# Editing a minibinder against the acetylase RimI

The target is ribosomal protein S18 acetylase RimI from Pseudomonadota.

Target sequence: MFRCRSTNQPVTPALAMMEIQIATSEDCRAIAELHVQVWQYAYRDILPEQYLASLSVTEREAMWRRVVEGQTAQLLVARIAGGVVGFVAFGTSRDEDASTDRAEIWAIYVNVTFWSMGVGRHLWLQAQQRILAEEYKSVSLWVLAENERALRFYERAGFVVEPQSRKSFELGGTTVEELRYSRGVG

Starting binder: MSREEEGRREREEVIRIVNEALEVFRRAFAELREEGISEKRARRIAEKALGRYLASKPNSRALRFYWSRI

Structure prediction before any mutation:
Amino acid sequence: MFRCRSTNQPVTPALAMMEIQIATSEDCRAIAELHVQVWQYAYRDILPEQYLASLSVTEREAMWRRVVEGQTAQLLVARIAGGVVGFVAFGTSRDEDASTDRAEIWAIYVNVTFWSMGVGRHLWLQAQQRILAEEYKSVSLWVLAENERALRFYERAGFVVEPQSRKSFELGGTTVEELRYSRGVG
Amino acid sequence: MSREEEGRREREEVIRIVNEALEVFRRAFAELREEGISEKRARRIAEKALGRYLASKPNSRALRFYWSRI
């Protein structure tokens, strides 16, 4: 007989030691390395191998440094034993059809070796708390239609696909499709 | 030219435009703050300006995907 209140996912020892903090410029190299590594793994069956191999950690680091220094988005890192294992970036929706009271998850990435251990959920919950505290009314994100793992993650987090949101674009010489998912805040 | 050279040029163009968009944010935010707009509201307006800048570019979806979601 059971009474599991934690959505059937037990807290692991690593998760109990996790800290989520505002990123600083000193985190940007680790964030960039994680970003590239996760792209190369998560999109290996969606995007061309040559495109993924061409991704630059140095260029991504420079971009994230500008984001941190300019406060363009809020950026949180998850650390376990001092090592960055995930991050989330969020801010006001950049979509033309969104009001200024809609937030957007710009990026959320977790080190592949820590997948399915609750890191992404905790990053999302911390982002959600800040989004609510800043009085946004809703939050949205765009996800590749073929990224089944991300779709399942967002659906479990209460996001719902917006009907007729599908957009196509070229990436690395491949046509890909993305969908907008959204939910209320609160 | 070569496939490798074309790929490098495309990546460099994406990076250039993304950095330009970040500068659009920075300038808009600073101007609004000098006008006395609250930090929260200035950030929201500046983030909308960043979004409009990206939307004005060819293949704008790929540009937004640059620091994309899982």

Every structure and binding outcome here is a computational prediction, not a measurement.

## 1. Isoleucine 70 to proline

The binder's last residue, Ile70, rests against target Ile108, Tyr109 and Ala150. In the prediction, this edit looks like a wash, and the starting design remains the parent sequence. Pro70 meets target Tyr154 instead, suggesting that the tail can settle in more than one place.

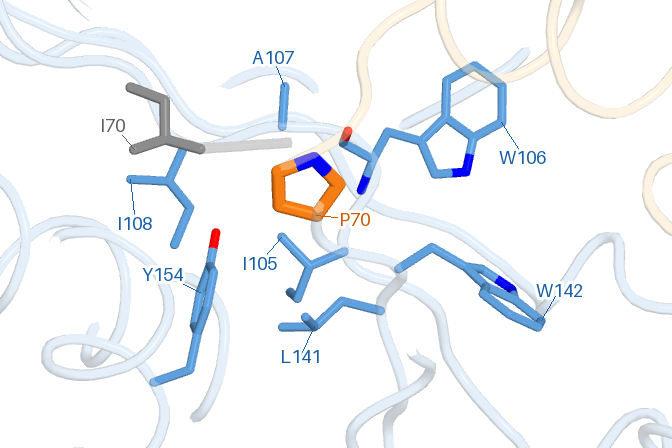
Isoleucine 70 to proline near target Ile108 and Tyr154, with the old side chain gray, the new one orange and target residues blue. Dashes in these pictures mark polar contacts in a single prediction; the text follows the consensus of the predictions, so the two can differ.

## 2. Arginine 44 to glutamine and lysine 48 to glutamate

In the binder's second helix, Arg44 hydrogen-bonds to the target backbone at Thr100 and Glu134, and Lys48 does so at Ser93, Asp95 and Ala98. With these edits, predicted binding weakens sharply. No reliable placement emerges, plausibly because backbone carbonyls lose their positively charged donors.

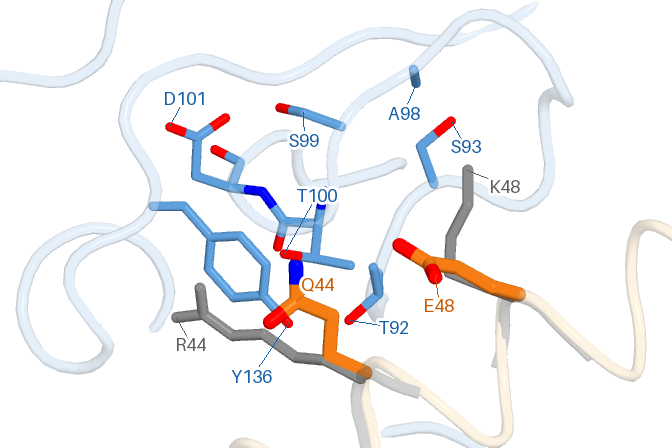
Arginine 44 to glutamine and lysine 48 to glutamate, overlaid on the earlier pose near target Ser93, Ala98 and Thr100.

## 3. Arginine 43 to histidine

Arg43, in the second helix, hydrogen-bonds to the side chain and backbone of target Gln71. Modelling suggests essentially unchanged binding. His43 keeps only the backbone bond, so the other appears dispensable.

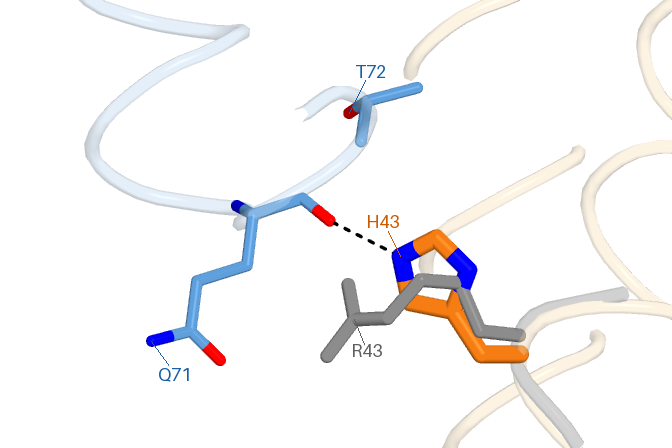
Arginine 43 to histidine beside target Gln71 and Thr72.

## 4. Lysine 48 to isoleucine

Lys48 bonds to the backbone of the target's Ser93–Ala98 loop and leans on Thr100. This variant's predicted binding is weaker than that of the parent sequence. Ile48 still touches Thr100 but cannot donate side-chain hydrogen bonds, which points to the lysine's amino group as the useful part.

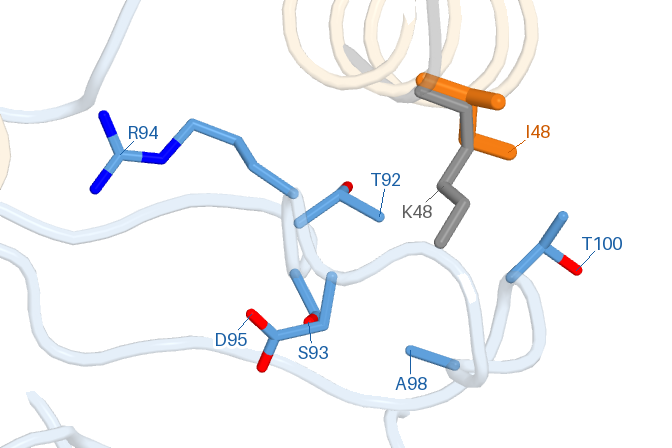
Lysine 48 to isoleucine among target Ser93, Asp95, Ala98 and Thr100.

## 5. Arginine 61 to valine and serine 68 to threonine

In the third helix, Arg61 lies against target Trp142 and Phe169 and pairs with Glu178, while Ser68 hydrogen-bonds to target Trp39 and Tyr109. According to the model, the edits leave binding about the same. Val61 retains Phe169, and Thr68 turns to target Arg94 and Trp106. Binder Arg64 picks up the Glu178 salt bridge, perhaps compensating.

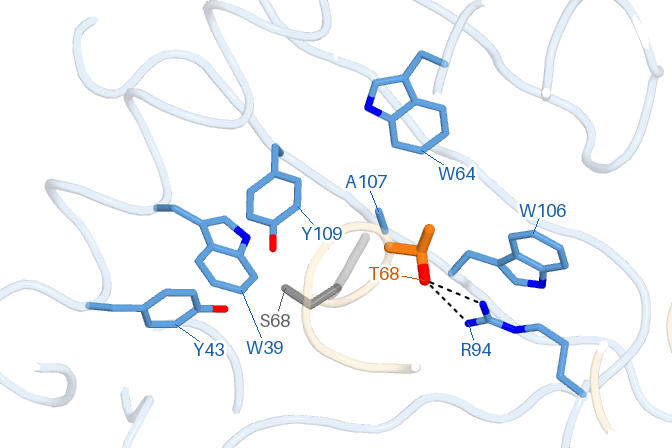
Serine 68 to threonine near target Trp39, Arg94, Trp106 and Tyr109.

## 6. Glycine 51 to histidine and arginine 64 to glutamate

Gly51, in the second helix, grazes target Arg94; Arg64, in the third, forms salt bridges with target Asp95 and Glu104. The variant looks like a large step backward in the prediction. It has no dependable docked structure. Glutamate could repel the acidic pair and histidine could crowd Arg94, but the effects are not separated.

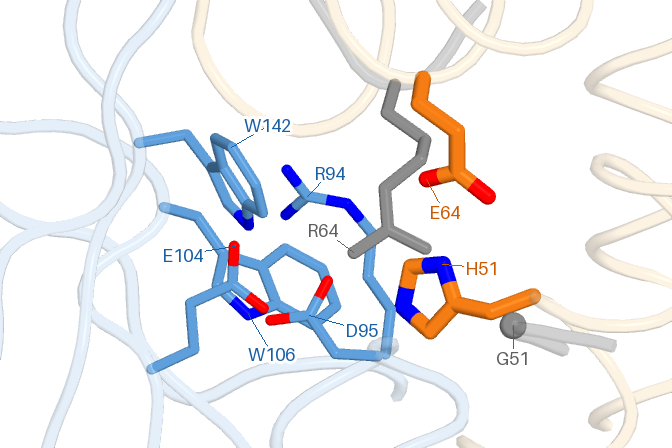
Arginine 64 to glutamate and glycine 51 to histidine near target Arg94, Asp95 and Glu104.

## 7. Arginine 11 to phenylalanine, leucine 50 to methionine and arginine 61 to glutamine

Arg11, in the first helix, engages target Glu59 and the Ser54 backbone. Leu50 touches target Arg94, and Arg61 pairs with target Glu178. With these edits, modelled binding weakens. Phe11 meets target Leu55, Met50 shifts to Trp106, and Gln61 hydrogen-bonds to Glu178. Since valine was tolerated at 61, the other edits are likelier causes.

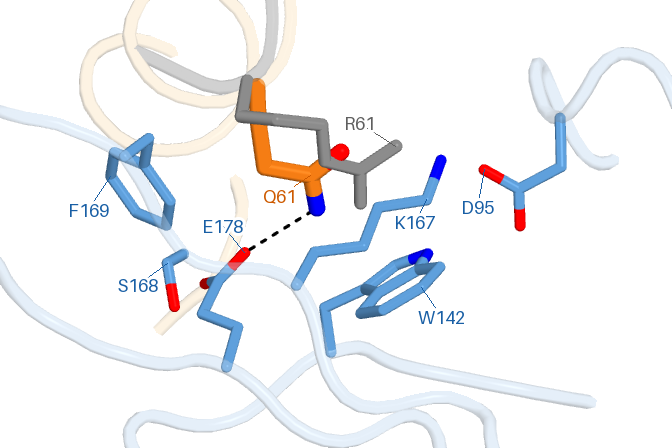
Arginine 61 to glutamine near target Lys167, Phe169 and Glu178.

## 8. Arginine 69 to tryptophan

In the binder's tail, Arg69 pairs with target Glu104 and contacts Tyr43 and Trp142, but sits near the like-charged Arg94. The calculation suggests little change in binding. Trp69 lies against target Trp39, Tyr43 and Tyr109, so aromatic packing may offset the lost polar bonds.

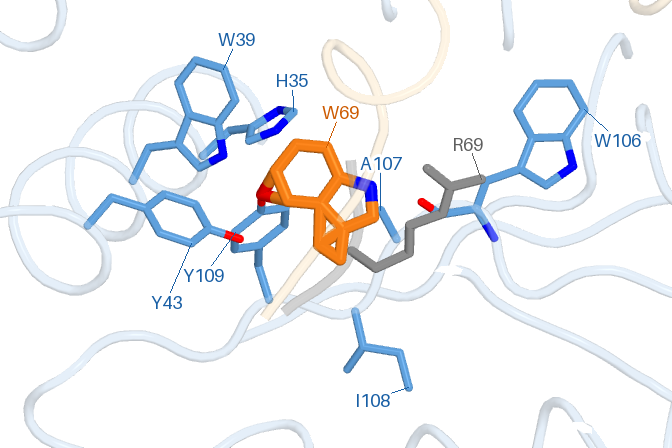
Arginine 69 to tryptophan among target Trp39, Tyr43 and Tyr109.

## 9. Phenylalanine 65 to leucine

Phe65, in the third helix, contacts target Trp39, Tyr43, Leu144, Phe169 and Leu171. Predicted binding is on par with that of the parent sequence. Leu65 keeps Trp39, Phe169 and Leu171, so this hydrophobic patch seems not to need a ring here.

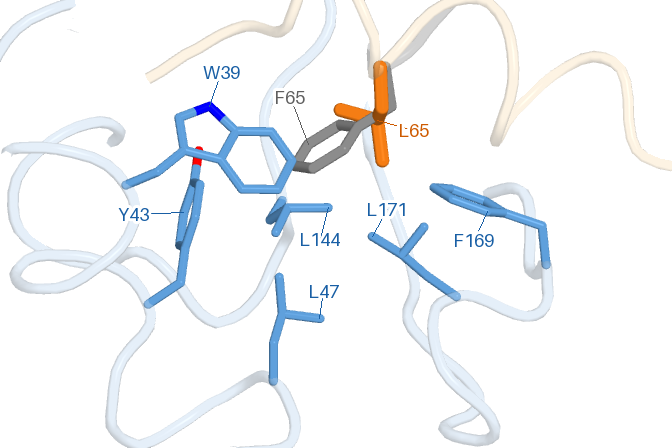
Phenylalanine 65 to leucine near target Trp39, Phe169 and Leu171.

## 10. Asparagine 19 to phenylalanine

Asn19, in the first helix, hydrogen-bonds to target Arg66. According to the model, the edit increases binding, and this variant becomes the parent sequence. Phe19 covers Ala62, Met63 and Arg66 on a target helix, and burying that nonpolar surface probably outweighs the lost bond.

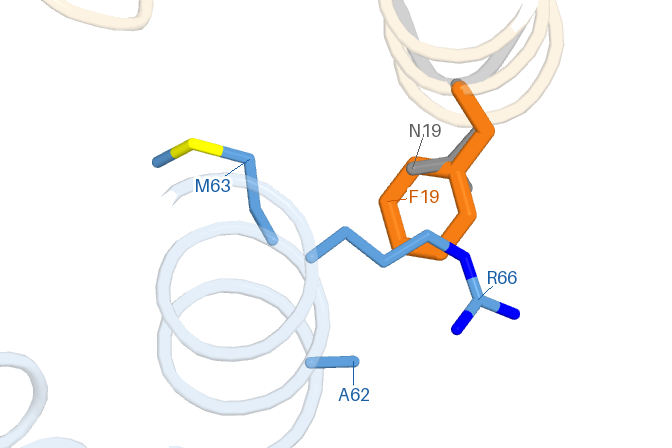
Asparagine 19 to phenylalanine against target Ala62, Met63 and Arg66.

## 11. Arginine 11 to leucine and glycine 51 to leucine

Arg11 pairs with target Glu59, and Gly51 only brushes target Arg94. The predicted result is a major setback. The model cannot place this binder with confidence. Both variants that enlarge Gly51 behave this way, hinting at crowding, although each also removes a charge-paired arginine.

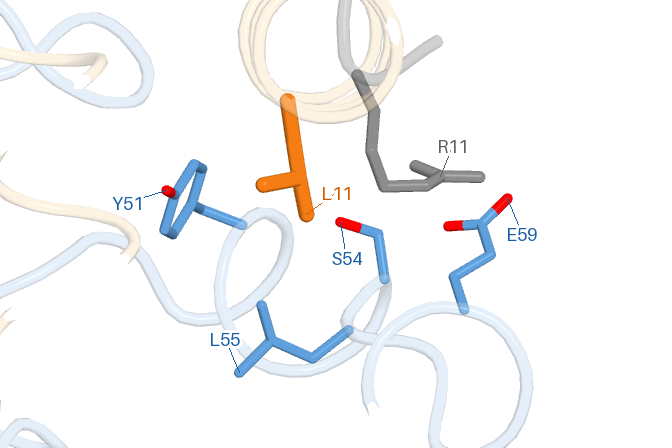
Arginine 11 to leucine near target Ser54, Leu55 and Glu59.

## 12. Arginine 43 to glutamate, glutamate 47 to aspartate and arginine 52 to aspartate

Along the second helix, Arg43 and Arg52 lightly touch target Gln71 and Glu96, respectively, while Glu47 rests on target Thr92 and Trp106. With these edits, computed binding weakens. Glu43 stays peripheral and Asp47 pairs with target Arg94, but Asp52 approaches Glu96 and binder Lys48 loses part of its hold. Added negative charge beside an acidic loop may be responsible.

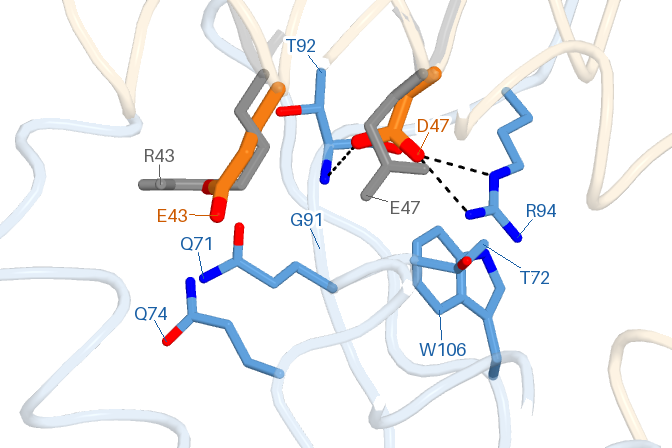
Glutamate 47 to aspartate and arginine 43 to glutamate near target Gln71, Thr92 and Arg94.

## 13. Arginine 11 to asparagine and tyrosine 66 to arginine

Arg11 pairs with target Glu59, and Tyr66, in the third helix, lies against target Arg60. Modelling suggests poorer binding. Asn11 hydrogen-bonds to target Ser54, while Arg66 of the binder finds no stable partner. Losing either the salt bridge or the tyrosine packing could explain the decline.

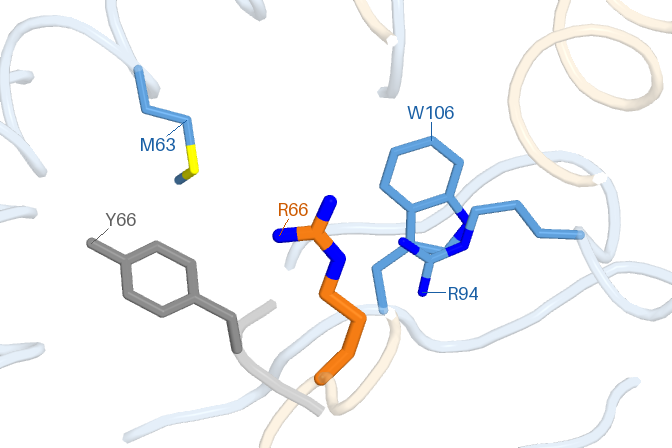
Tyrosine 66 to arginine near target Met63, Arg94 and Trp106, with the old binder overlaid on the new pose.

## 14. Isoleucine 15 to phenylalanine

Ile15, in the first helix, touches target Glu59. The variant's expected binding is comparable to that of the parent sequence. Phe15 also reaches target Arg60 and Met63; the contacts do not explain why this brings no gain.

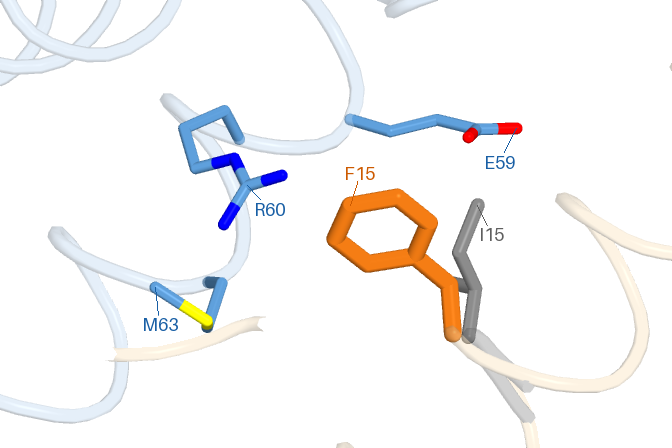
Isoleucine 15 to phenylalanine beside target Glu59, Arg60 and Met63.

## 15. Leucine 22 to alanine

Leu22, in the first helix, nestles among target Arg66, Val67 and Thr72. According to the model, the edit greatly decreases binding. Ala22 scarcely reaches Arg66, and its methyl group probably leaves an important hydrophobic site unfilled.

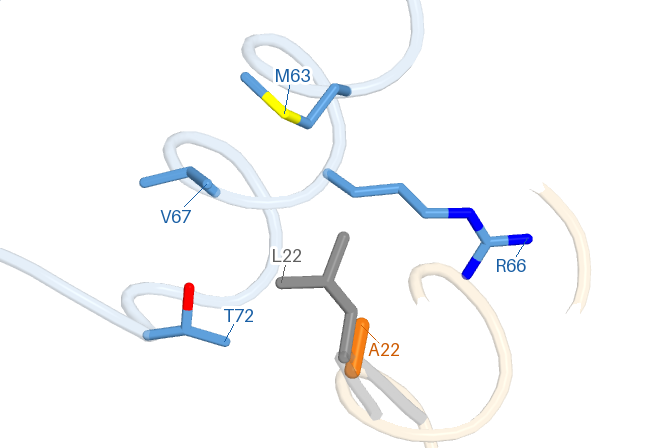
Leucine 22 to alanine near target Arg66, Val67 and Thr72.

## 16. Arginine 26 to glutamate and tryptophan 67 to methionine

Arg26, in the first helix, skims target Gly70, and Trp67, in the third, contacts target Met63 and Trp106. The pair looks like an improvement in the prediction and enters the parent sequence. Glu26 forms a salt bridge with target Arg66, Met67 keeps Trp106, and binder Val18 and Tyr66 now meet Met63. Charge pairing, an easier fit or both may contribute.

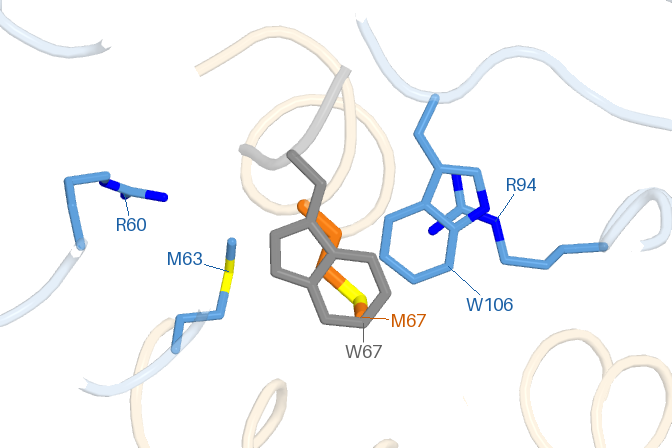
Tryptophan 67 to methionine near target Met63 and Trp106.

## 17. Phenylalanine 65 to alanine, arginine 69 to glycine and isoleucine 70 to proline

Phe65 occupies the target's hydrophobic patch from Trp39 to Leu171. Arg69 now hydrogen-bonds to target Trp39 and Trp142, and Ile70 touches target His35, Arg60 and Met63. With these edits, predicted binding improves, giving a new parent sequence.

Ala65 retains Phe169 and Leu171, Gly69 makes little contact, and Pro70 takes over Trp39, Tyr43 and Leu144. Proline alone made no clear difference earlier, so the edits may cooperate, with alanine freeing space and glycine letting the tail turn into it.

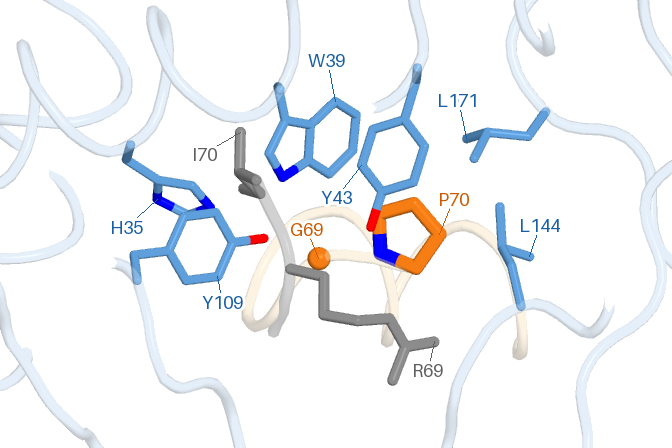
Isoleucine 70 to proline and arginine 69 to glycine near target Trp39, Tyr43 and Leu144, with the old binder overlaid on the new pose.

## 18. Proline 70 to valine

Pro70 sits against target Trp39, Tyr43 and Leu144. The calculation suggests similar binding, and proline stays. Val70 touches target Val143 and hydrogen-bonds through its backbone to Tyr43 and Tyr109, so the ring appears optional.

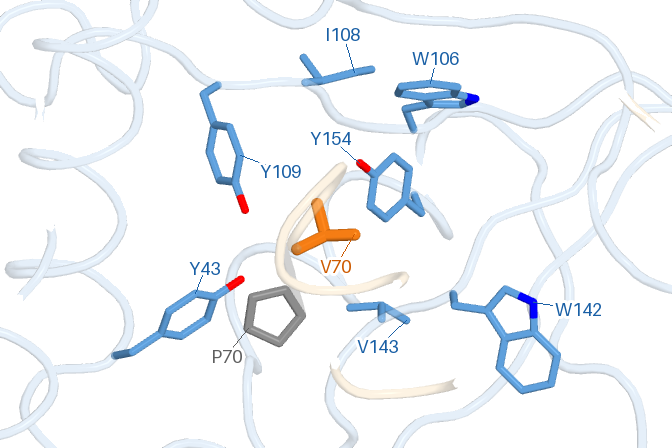
Proline 70 to valine near target Tyr43, Tyr109 and Val143.

## What the predictions favor

The best design is variant 17, which carries Phe19, Glu26, Ala65, Met67, Gly69 and Pro70. It is predicted to bind far better than the starting design, with a confidently modelled interface.

Final binder: MSREEEGRREREEVIRIVFEALEVFERAFAELREEGISEKRARRIAEKALGRYLASKPNSRALRAYMSGP

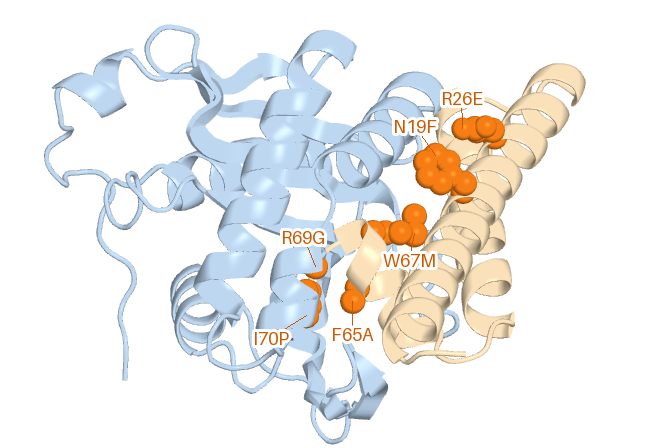
The final complex, with the target pale blue, the binder pale orange and side chains that differ from the start as orange spheres.

Against the target helix bearing Met63, Arg66 and Val67, the predictions favor substantial hydrophobic side chains at binder positions 19 and 22. Glutamate at 26 complements target Arg66, though it was tested only alongside Met67.

The target's acidic Ser93–Thr100 region appears to want positive hydrogen-bond donors. Binder Lys48 has the most direct support, while the case for Arg44 and Arg64 rests on combined edits.

The aromatic surface around target Trp39, Tyr43, Trp106 and Phe169 accepts modest nonpolar residues: alanine at binder position 65, methionine at 67, and proline or valine at 70 after Gly69.

The predictions argue against shrinking binder Leu22 or stripping Lys48 of its amino group. More tentatively, they disfavor bulk at 51, extra acid facing the target's acidic loop, and replacing Tyr66 or Arg11, although Arg11 is not among the final design's contacts.